The target is bacterial ribosome-binding factor A, a protein that helps the small ribosomal subunit mature.

Target sequence: MSKRTEQIGGIIAKIISKILRDEIRDPRLGGLITITGVDVSKDLRNARVYWSVIGDEEVWREAEDGFKKAKGYIQRLVAQRLILKVTPRLEFVPDHTMERAQRIEMIIEELTHKDGE

The site centres on its C-terminal helix, where hydrophobic Ile104, Ile107, Ile108 and Leu111 lie among charged residues, and extends to a strand carrying Tyr50 and to the N-terminus. The binder is a 79-residue, three-helix miniprotein.

Starting design: DEEEEEIRRRAAELMREVREAYEELKEVGADPRVLEKFRELFEEFAKMPRYTSASLRIYAALLERFYYKAKEILAKAKQ

Backbone model:
């Protein structure tokens, strides 16, 4: 990933975070959603927007459905706020990093607790 | 980026070493419950996202913790 695509990704992440906080009324996107990263393609035509939410599997599924519904609207708002000739096409991807990290930590702790005293 | 490539190389080395520790634990007849937890960890690390800089760093940090714990357990098992 080039320095330019990283920079643009950071800008898109900030714009989307603000949109989610200020512009979205869909209850499926009403949870504590975090934009964890944005991966912009080298040709600047596509951007994968990684997101996470605090909650159980149903909360994650509702958020995924909410992003599908809101995609066009969010795309339009990003285009208005991003000063590029062509706005990258957004794809919203669930980021399960923290959930998986927590599970890994728990299993390592079980090793420490029982076998490492 | 150079920093991320170094993190990926280090993580690959750590994963090889924990898998080697697991095989040594099997050879010395370690507790089956400990072996099952190692296998569960291998499955969870395989599912761990690494597609952003943040997730890659978290992956590597957790793997380093697993590595040191694995070496500790192996050392105790060989006493």
């Amino acid at each position: 990933m080039s320095k330019r695509t990283e920079q643009i990704g950071g800008i898109i992440a900030k714009i989307i975070s603000k949109i989610l906080r200020d512009e979205i009324r869909d209850p499926r996107l009403g949870g504590l959603i975090t934009i964890t990263g944005v991966d912009v393609s080298k040709d600047l035509r596509n951007a994968r927007v990684y997101w996470s939410v605090i909650g159980d599997e149903e909360v994650w599924r509702e958020a995924e459905d909410g992003f599908k519904k809101a995609k066009g609207y969010i795309q339009r708002l990003v285009a208005q706020r991003l000063i590029l000739k062509v706005t990258p096409r957004l794809e919203f991807v669930p980021d399960h990093t923290m959930e998986r990290a927590q599970r890994i930590e728990m299993i390592i702790e079980e090793l420490t607790h029982k076998d490492g005293e | 980026d150079e920093e991320e490539e170094e993190i990926r190389r280090r993580a690959a080395e750590l994963m090889r070493e924990v898998r080697e520790a697991y095989e040594e634990l099997k050879e010395v007849g370690a507790d089956p419950r400990v072996l099952e937890k190692f296998r569960e960890l291998f499955e969870e690390f395989a599912k761990m996202p690494r597609y952003t800089s943040a997730s890659l760093r978290i992956y590597a940090a957790l793997l380093e913790r697993f590595y040191y714990k694995a070496k500790e357990i192996l050392a105790k098992a060989k006493q």

All structures and binding changes here are computational predictions, not observations. Each design alters the incumbent, the best binder so far, and is compared with it.

## Design 1

Q: What follows from changing phenylalanine 45 to methionine, leucine 62 to phenylalanine, phenylalanine 66 to leucine and lysine 76 to isoleucine?

A: The binder is less likely to bind, by the model. Met45 in helix 2 still meets target Ile104, and Phe62 in helix 3 adds target Ile108. Positions 66 and 76 lose faint contacts, and binder Met48 leaves target Arg100. No single cause stands out.

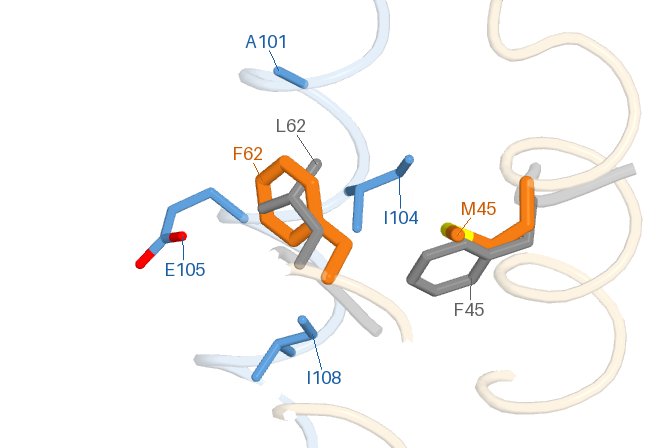
Leucine 62 to phenylalanine and phenylalanine 45 to methionine near target Ile104 and Ile108, with old side chains gray, new ones orange and target residues blue. Only one of the repeated predictions is pictured each time, with dashes for its possible hydrogen bonds; the text goes by what most predictions agree on, which may be fewer bonds.

## Design 2

Q: What about lysine 47 to glutamate and tyrosine 51 to glutamine?

A: Predicted affinity holds steady. Glu47 in helix 2 keeps the backbone hydrogen bond to target Arg100 and removes a like-charge pairing, while Gln51 in the following loop gives up a hydrogen bond to target Asp95 and most contact with target Tyr50. The effects may cancel, or both may be small.

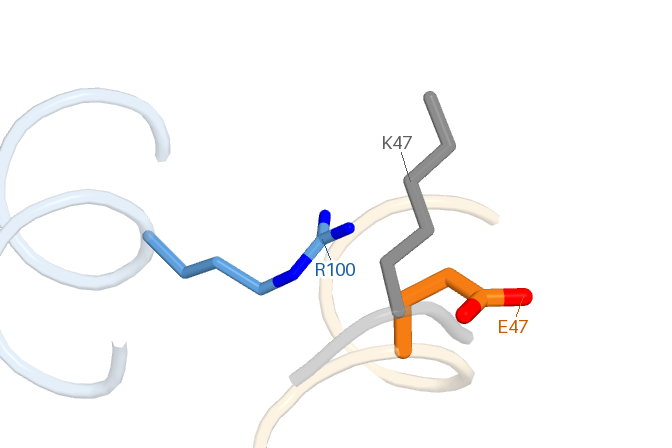
Lysine 47 to glutamate beside target Arg100.

## Design 3

Q: How do tyrosine 51 to phenylalanine and isoleucine 73 to aspartate fare?

A: They are predicted to be tolerated. Phe51 lacks the hydrogen-bonding hydroxyl but lies against target Tyr50 and Asp95. Asp73 in helix 3 trades packing on target Leu111 for proximity to like-charged target Asp115, suggesting a forgiving edge of the interface.

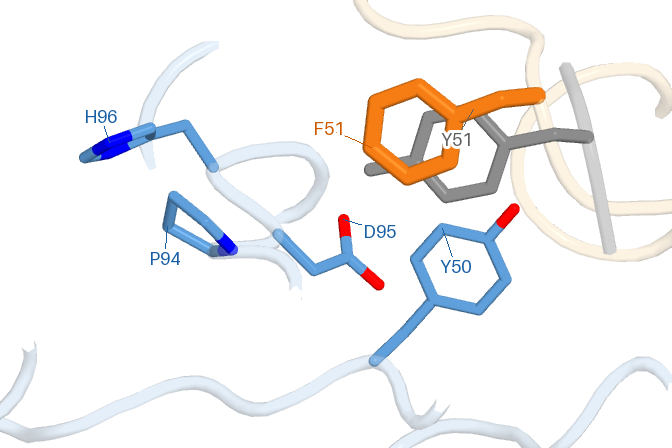
Tyrosine 51 to phenylalanine near target Tyr50 and Asp95.

## Design 4

Q: What if tyrosine 51 to phenylalanine accompanies glutamate 40 to aspartate?

A: The pair is computed to be neutral. Shorter Asp40 in helix 2 only grazes target Ile107, and Phe51 retains target Tyr50. The hydrogen bond from position 51 to target Asp95 again looks dispensable.

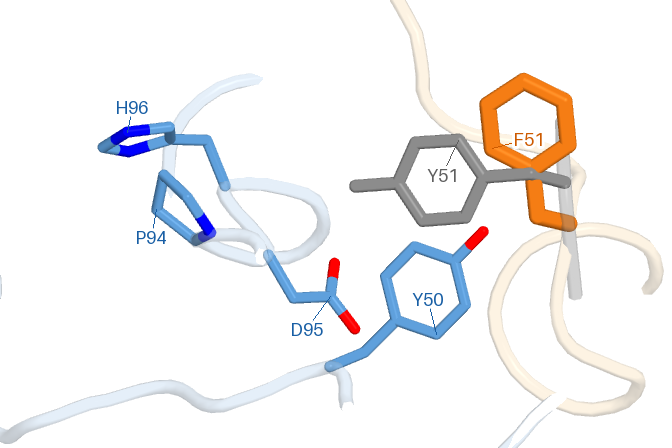
Tyrosine 51 to phenylalanine with target Tyr50, Pro94, Asp95 and His96.

## Design 5

Q: What comes of aspartate 1 to lysine, leucine 41 to glutamate, tyrosine 51 to isoleucine and lysine 69 to tyrosine?

A: Predicted affinity decreases sharply, and the model cannot place the binder reliably. In the incumbent, Leu41 of helix 2 nestles against target Ile104, Ile107 and Ile108. Burying a charge there would be costly, making it the leading suspect, though Lys69's packing on target Leu111 and Thr112 is also at stake.

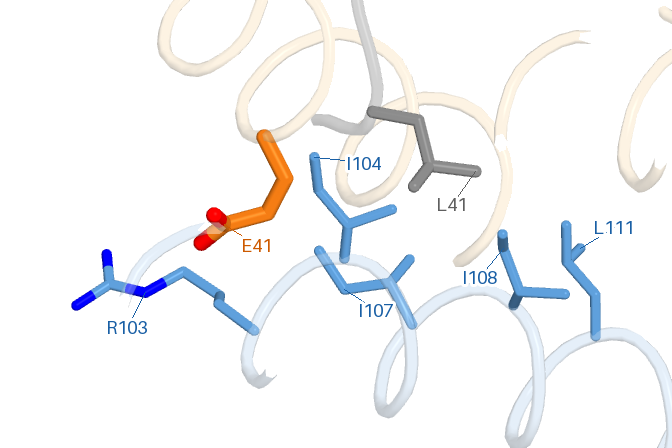
Leucine 41 to glutamate, laid onto the earlier pose, near target Ile104, Ile107 and Ile108.

## Design 6

Q: What happens with methionine 48 to isoleucine, tyrosine 51 to glycine, alanine 54 to leucine and serine 55 to glutamine, around the start of helix 3?

A: The set is predicted to boost binding and becomes the incumbent. Where Ser55 touched target Thr97, longer Gln55 reaches target Tyr50 and hydrogen bonds to target Asp95, as Tyr51 did. Binder Pro49 moves from target Thr97 to Tyr50. Ile48 keeps only target Arg100, and Leu54 brushes target Thr36. The loop may now fit the strand better, but no change can take sole credit.

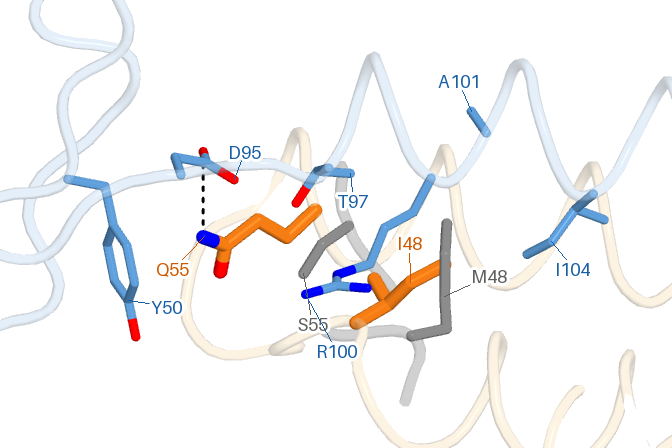
Methionine 48 to isoleucine and serine 55 to glutamine near target Tyr50, Asp95 and Arg100.

## Design 7

Q: What results from alanine 21 to isoleucine, glycine 51 to histidine, arginine 65 to lysine and alanine 77 to tyrosine?

A: The binder is about as likely to bind, by the model. His51 gains packing on target Asp39 and Tyr50, but binder Pro49 and Gln55 lose that tyrosine, perhaps an even exchange. Lys65 in helix 3 keeps the salt bridge to target Glu105, though not Glu109. Ile21 makes no steady contact, and Tyr77 skims target Asp115.

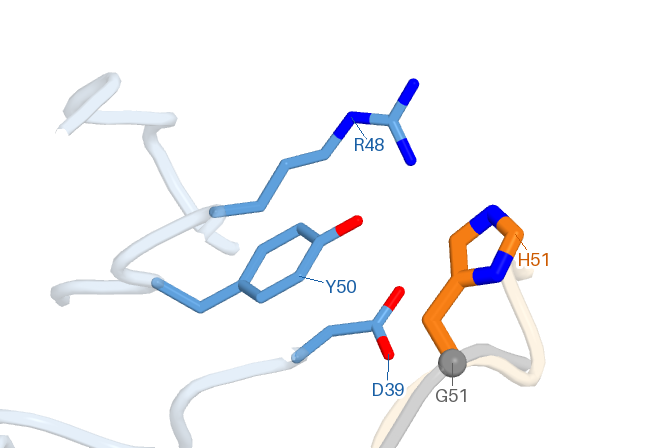
Glycine 51 to histidine near target Asp39 and Tyr50.

## Design 8

Q: How does the binder take phenylalanine 38 to tyrosine, glutamate 44 to alanine, leucine 62 to isoleucine and arginine 65 to aspartate?

A: The combination is computed to be highly unfavorable, and the pose differs. Ala44 in helix 2 cannot form salt bridges with target Arg100 and Arg103, while Asp65 faces target Glu105 with the same charge. Ile62 loses target Ile104, and Tyr38 moves from target Leu111 to Ile108. Spoiled charge pairing on both flanks plausibly contributes.

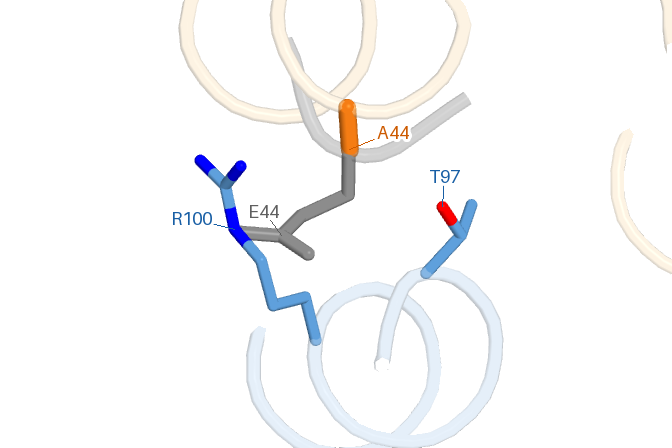
Glutamate 44 to alanine near target Thr97 and Arg100, with the old binder laid onto the new pose.

## Design 9

Q: What about aspartate 1 to glutamine, glutamate 40 to aspartate, leucine 41 to valine and proline 49 to tryptophan?

A: These are predicted to diminish binding greatly. Val41 is hydrophobic but short, keeping target Ile107 while losing Ile104 and Ile108. Trp49 forfeits target Tyr50, Asp40 loses a salt bridge to target Arg103, and Gln1 has no steady contact. Asp40 was tolerated earlier, so suspicion falls mainly on positions 41 and 49.

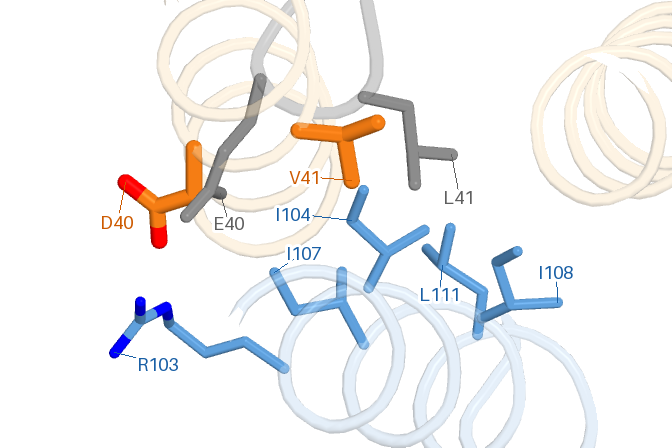
Leucine 41 to valine and glutamate 40 to aspartate near target Arg103, Ile104 and Ile107.

## Design 10

Q: What do glutamate 44 to tryptophan and lysine 76 to aspartate do?

A: Predicted affinity decreases steeply, and the binder shifts. Trp44 rests on target Arg100 and Ile104 but forms no salt bridges, and new contacts elsewhere do not compensate. Position 76 has no steady contact before or after, so losing the acid at 44 is the likelier cause, consistent with design 8.

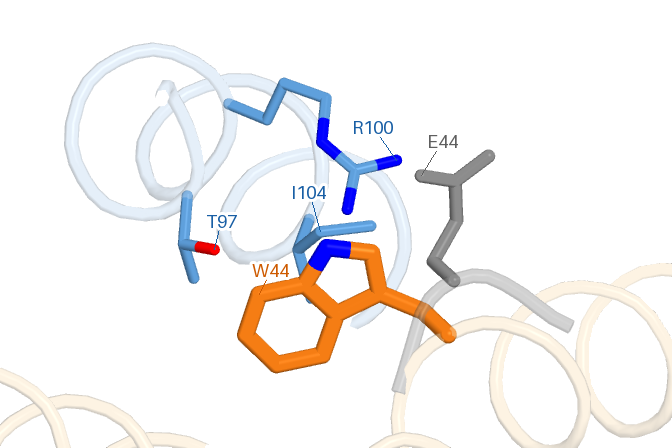
Glutamate 44 to tryptophan near target Arg100 and Ile104, with the old binder laid onto the new pose.

## Design 11

Q: What follows from phenylalanine 38 to glutamate, glutamate 40 to glutamine, leucine 41 to asparagine and lysine 69 to methionine?

A: The changes are predicted to be severely damaging, leaving no trustworthy pose. In the incumbent, Phe38, Leu41 and Lys69 together cover the target's hydrophobic stripe from Ile104 to Leu111. Polar groups at 38 and 41 would probably shed water there without finding hydrogen-bond partners.

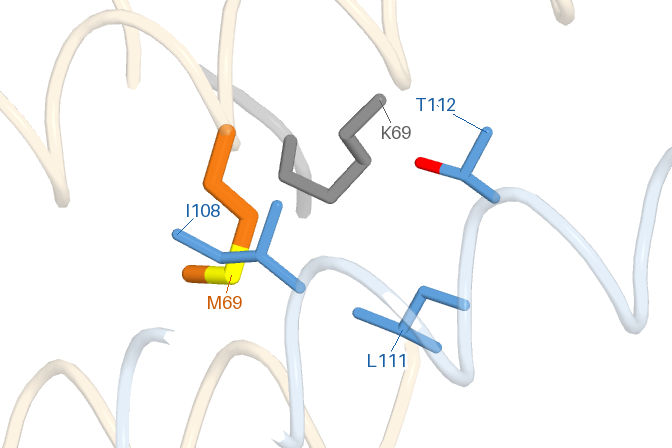
Lysine 69 to methionine near target Ile108, Leu111 and Thr112.

## Design 12

Q: At the binder's N-terminus, what comes of aspartate 1 to serine and glutamate 4 to leucine?

A: Predicted affinity increases, and this becomes the incumbent. Both acids sat near target Glu6. Now Ser1 makes a backbone hydrogen bond to it, Leu4 packs against target Met1 and Glu6, and binder Leu56 also meets Met1. Repulsion seems to give way to useful contact, although the two changes are not separated.

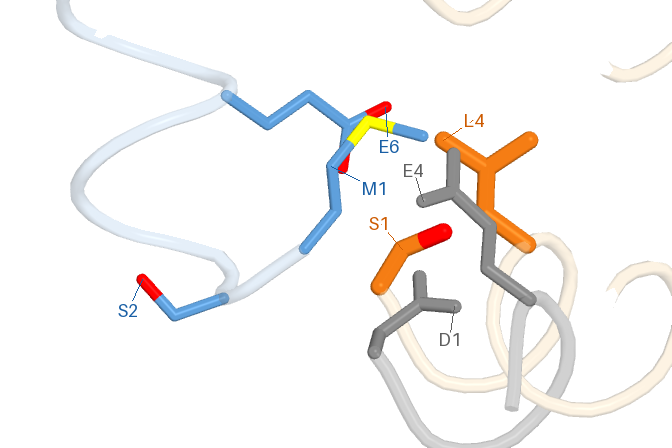
Aspartate 1 to serine and glutamate 4 to leucine near target Met1 and Glu6.

## Design 13

Q: How do lysine 37 to asparagine, arginine 50 to methionine, glycine 51 to leucine and glutamine 55 to tyrosine fare?

A: The binder is far less likely to bind, by the model. Asn37 in helix 2 loses the salt bridge to target Glu110, and Met50 loses a faint touch on target Met1. Leu51 packs on target Asp39 and Tyr50, while Tyr55 leaves that tyrosine for target Asp95 and Thr97. Binder Leu4 disengages, so the remodelled loop may disturb the N-terminal patch.

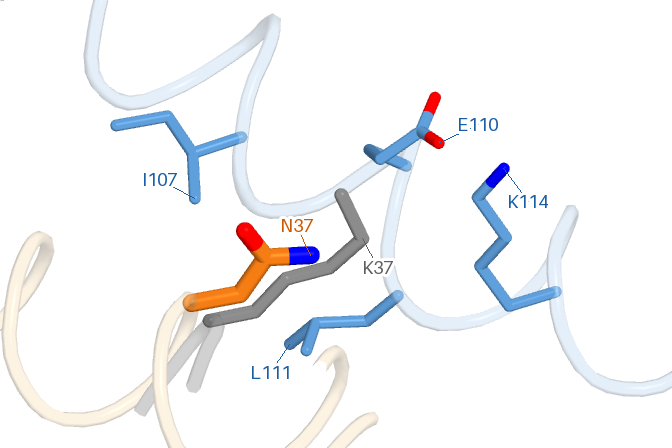
Lysine 37 to asparagine near target Ile107, Glu110 and Leu111.

## Design 14

Q: What about glutamate 40 to tyrosine, glycine 51 to serine, leucine 62 to phenylalanine and arginine 65 to serine?

A: Together they are predicted to be tolerated. Tyr40 keeps target Ile107, Phe62 preserves leucine's contacts, and Ser51 meets target Asp39 and Tyr50. Salt bridges to target Arg103 from position 40, Glu105 from 65 and Glu110 from 37 vanish. These seem expendable, or are offset by added packing on target Met98 and Ile108.

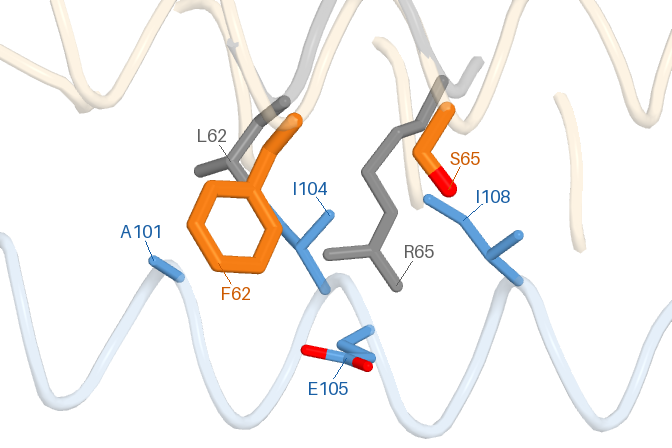
Leucine 62 to phenylalanine and arginine 65 to serine near target Ile104 and Glu105.

## Design 15

Q: What results from phenylalanine 45 to leucine, proline 49 to leucine, phenylalanine 66 to leucine and lysine 76 to isoleucine?

A: This set is computed to be unfavorable. Leu45 and Leu49 keep target Ile104 and Tyr50 respectively, and Leu66 packs on target Ile108, though binder Gln55 and Leu56 lose contacts. The contacts explain little. Design 1 shared the changes at 66 and 76, which might affect the binder's own fold.

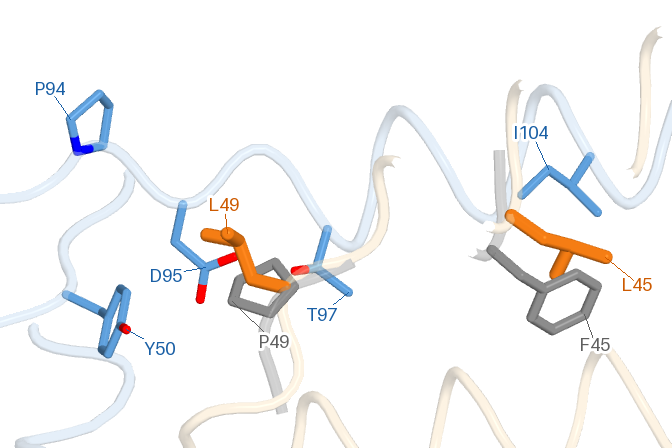
Proline 49 to leucine and phenylalanine 45 to leucine near target Tyr50 and Ile104.

## Design 16

Q: What if phenylalanine 45 to leucine comes with lysine 47 to alanine, glycine 51 to histidine and arginine 65 to lysine?

A: Predicted affinity barely moves. Leu45 retains target Ile104, suggesting it was not the main problem in design 15. Ala47 removes a like charge beside target Arg100, Lys65 still pairs with target Glu105, and His51 again takes over target Tyr50 from binder Pro49 and Gln55.

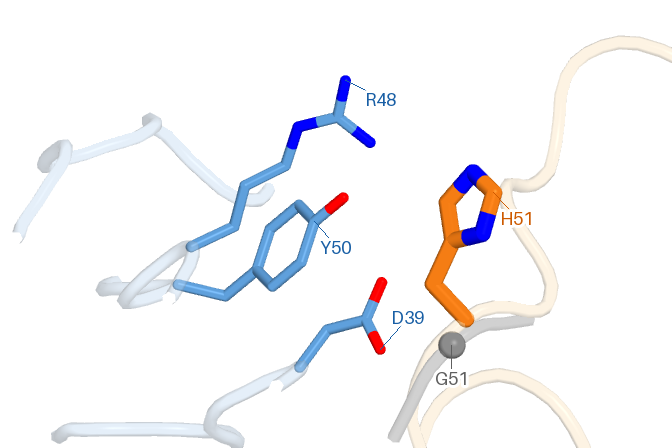
Glycine 51 to histidine with target Asp39, Arg48 and Tyr50.

## Design 17

Q: What do arginine 50 to isoleucine and leucine 62 to histidine do?

A: The pair is computed to be neutral. Position 50 remains at the fringe of target Met1. His62 exchanges packing on target Ile104 for a hydrogen bond to target Glu105, suggesting that this border accepts polar chemistry. Binder Glu44 loses its bridge to target Arg100 but keeps Arg103.

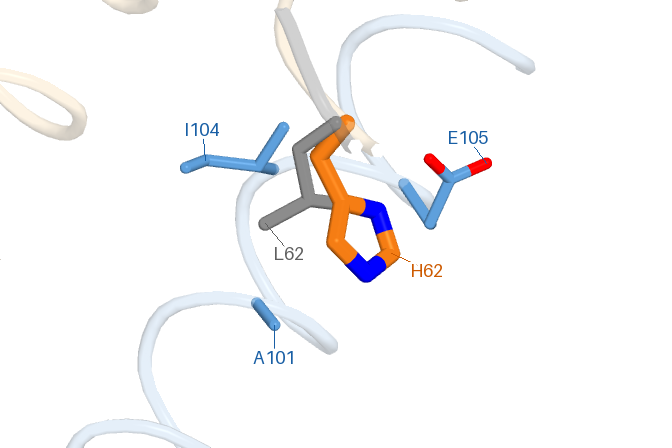
Leucine 62 to histidine near target Ala101, Ile104 and Glu105.

## What the predictions favor

The best binder is design 12, which also carries the changes of design 6. By the model, it is far more likely to bind than the start, and its interface is confidently predicted.

Final sequence: SEELEEIRRRAAELMREVREAYEELKEVGADPRVLEKFRELFEEFAKIPRGTSLQLRIYAALLERFYYKAKEILAKAKQ

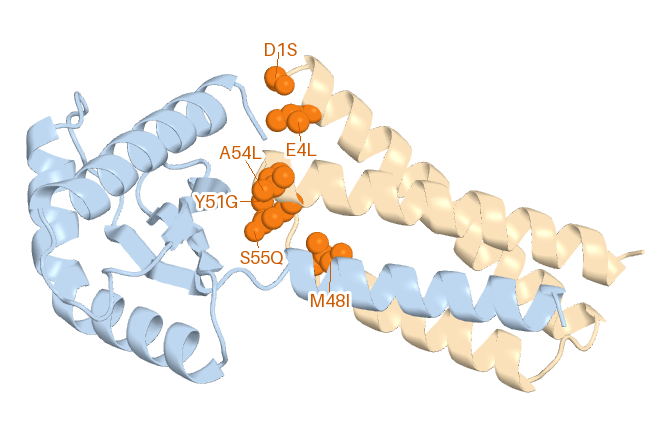
The final complex, with the target pale blue, the binder pale orange and side chains differing from the start as orange spheres.

The predictions favor hydrophobic cover for target Ile104, Ile107, Ile108 and Leu111, centred on binder Leu41 and supported by Phe38, Phe45 and the long side chain of Lys69. They also favor glutamate at binder 44, facing target Arg100 and Arg103. At the edges, they favor uncharged residues at binder 1 and 4 near target Met1 and Glu6, and a loop that lets binder Pro49 and Gln55 meet target Tyr50. Binder positions 40, 47, 51, 62 and 65 accept several side chains.

The changes to avoid, each seen only alongside others, are a polar or shorter residue at binder 41, loss of the acid at 44, an acid at 65 facing target Glu105, and leucine at 66 combined with isoleucine at 76.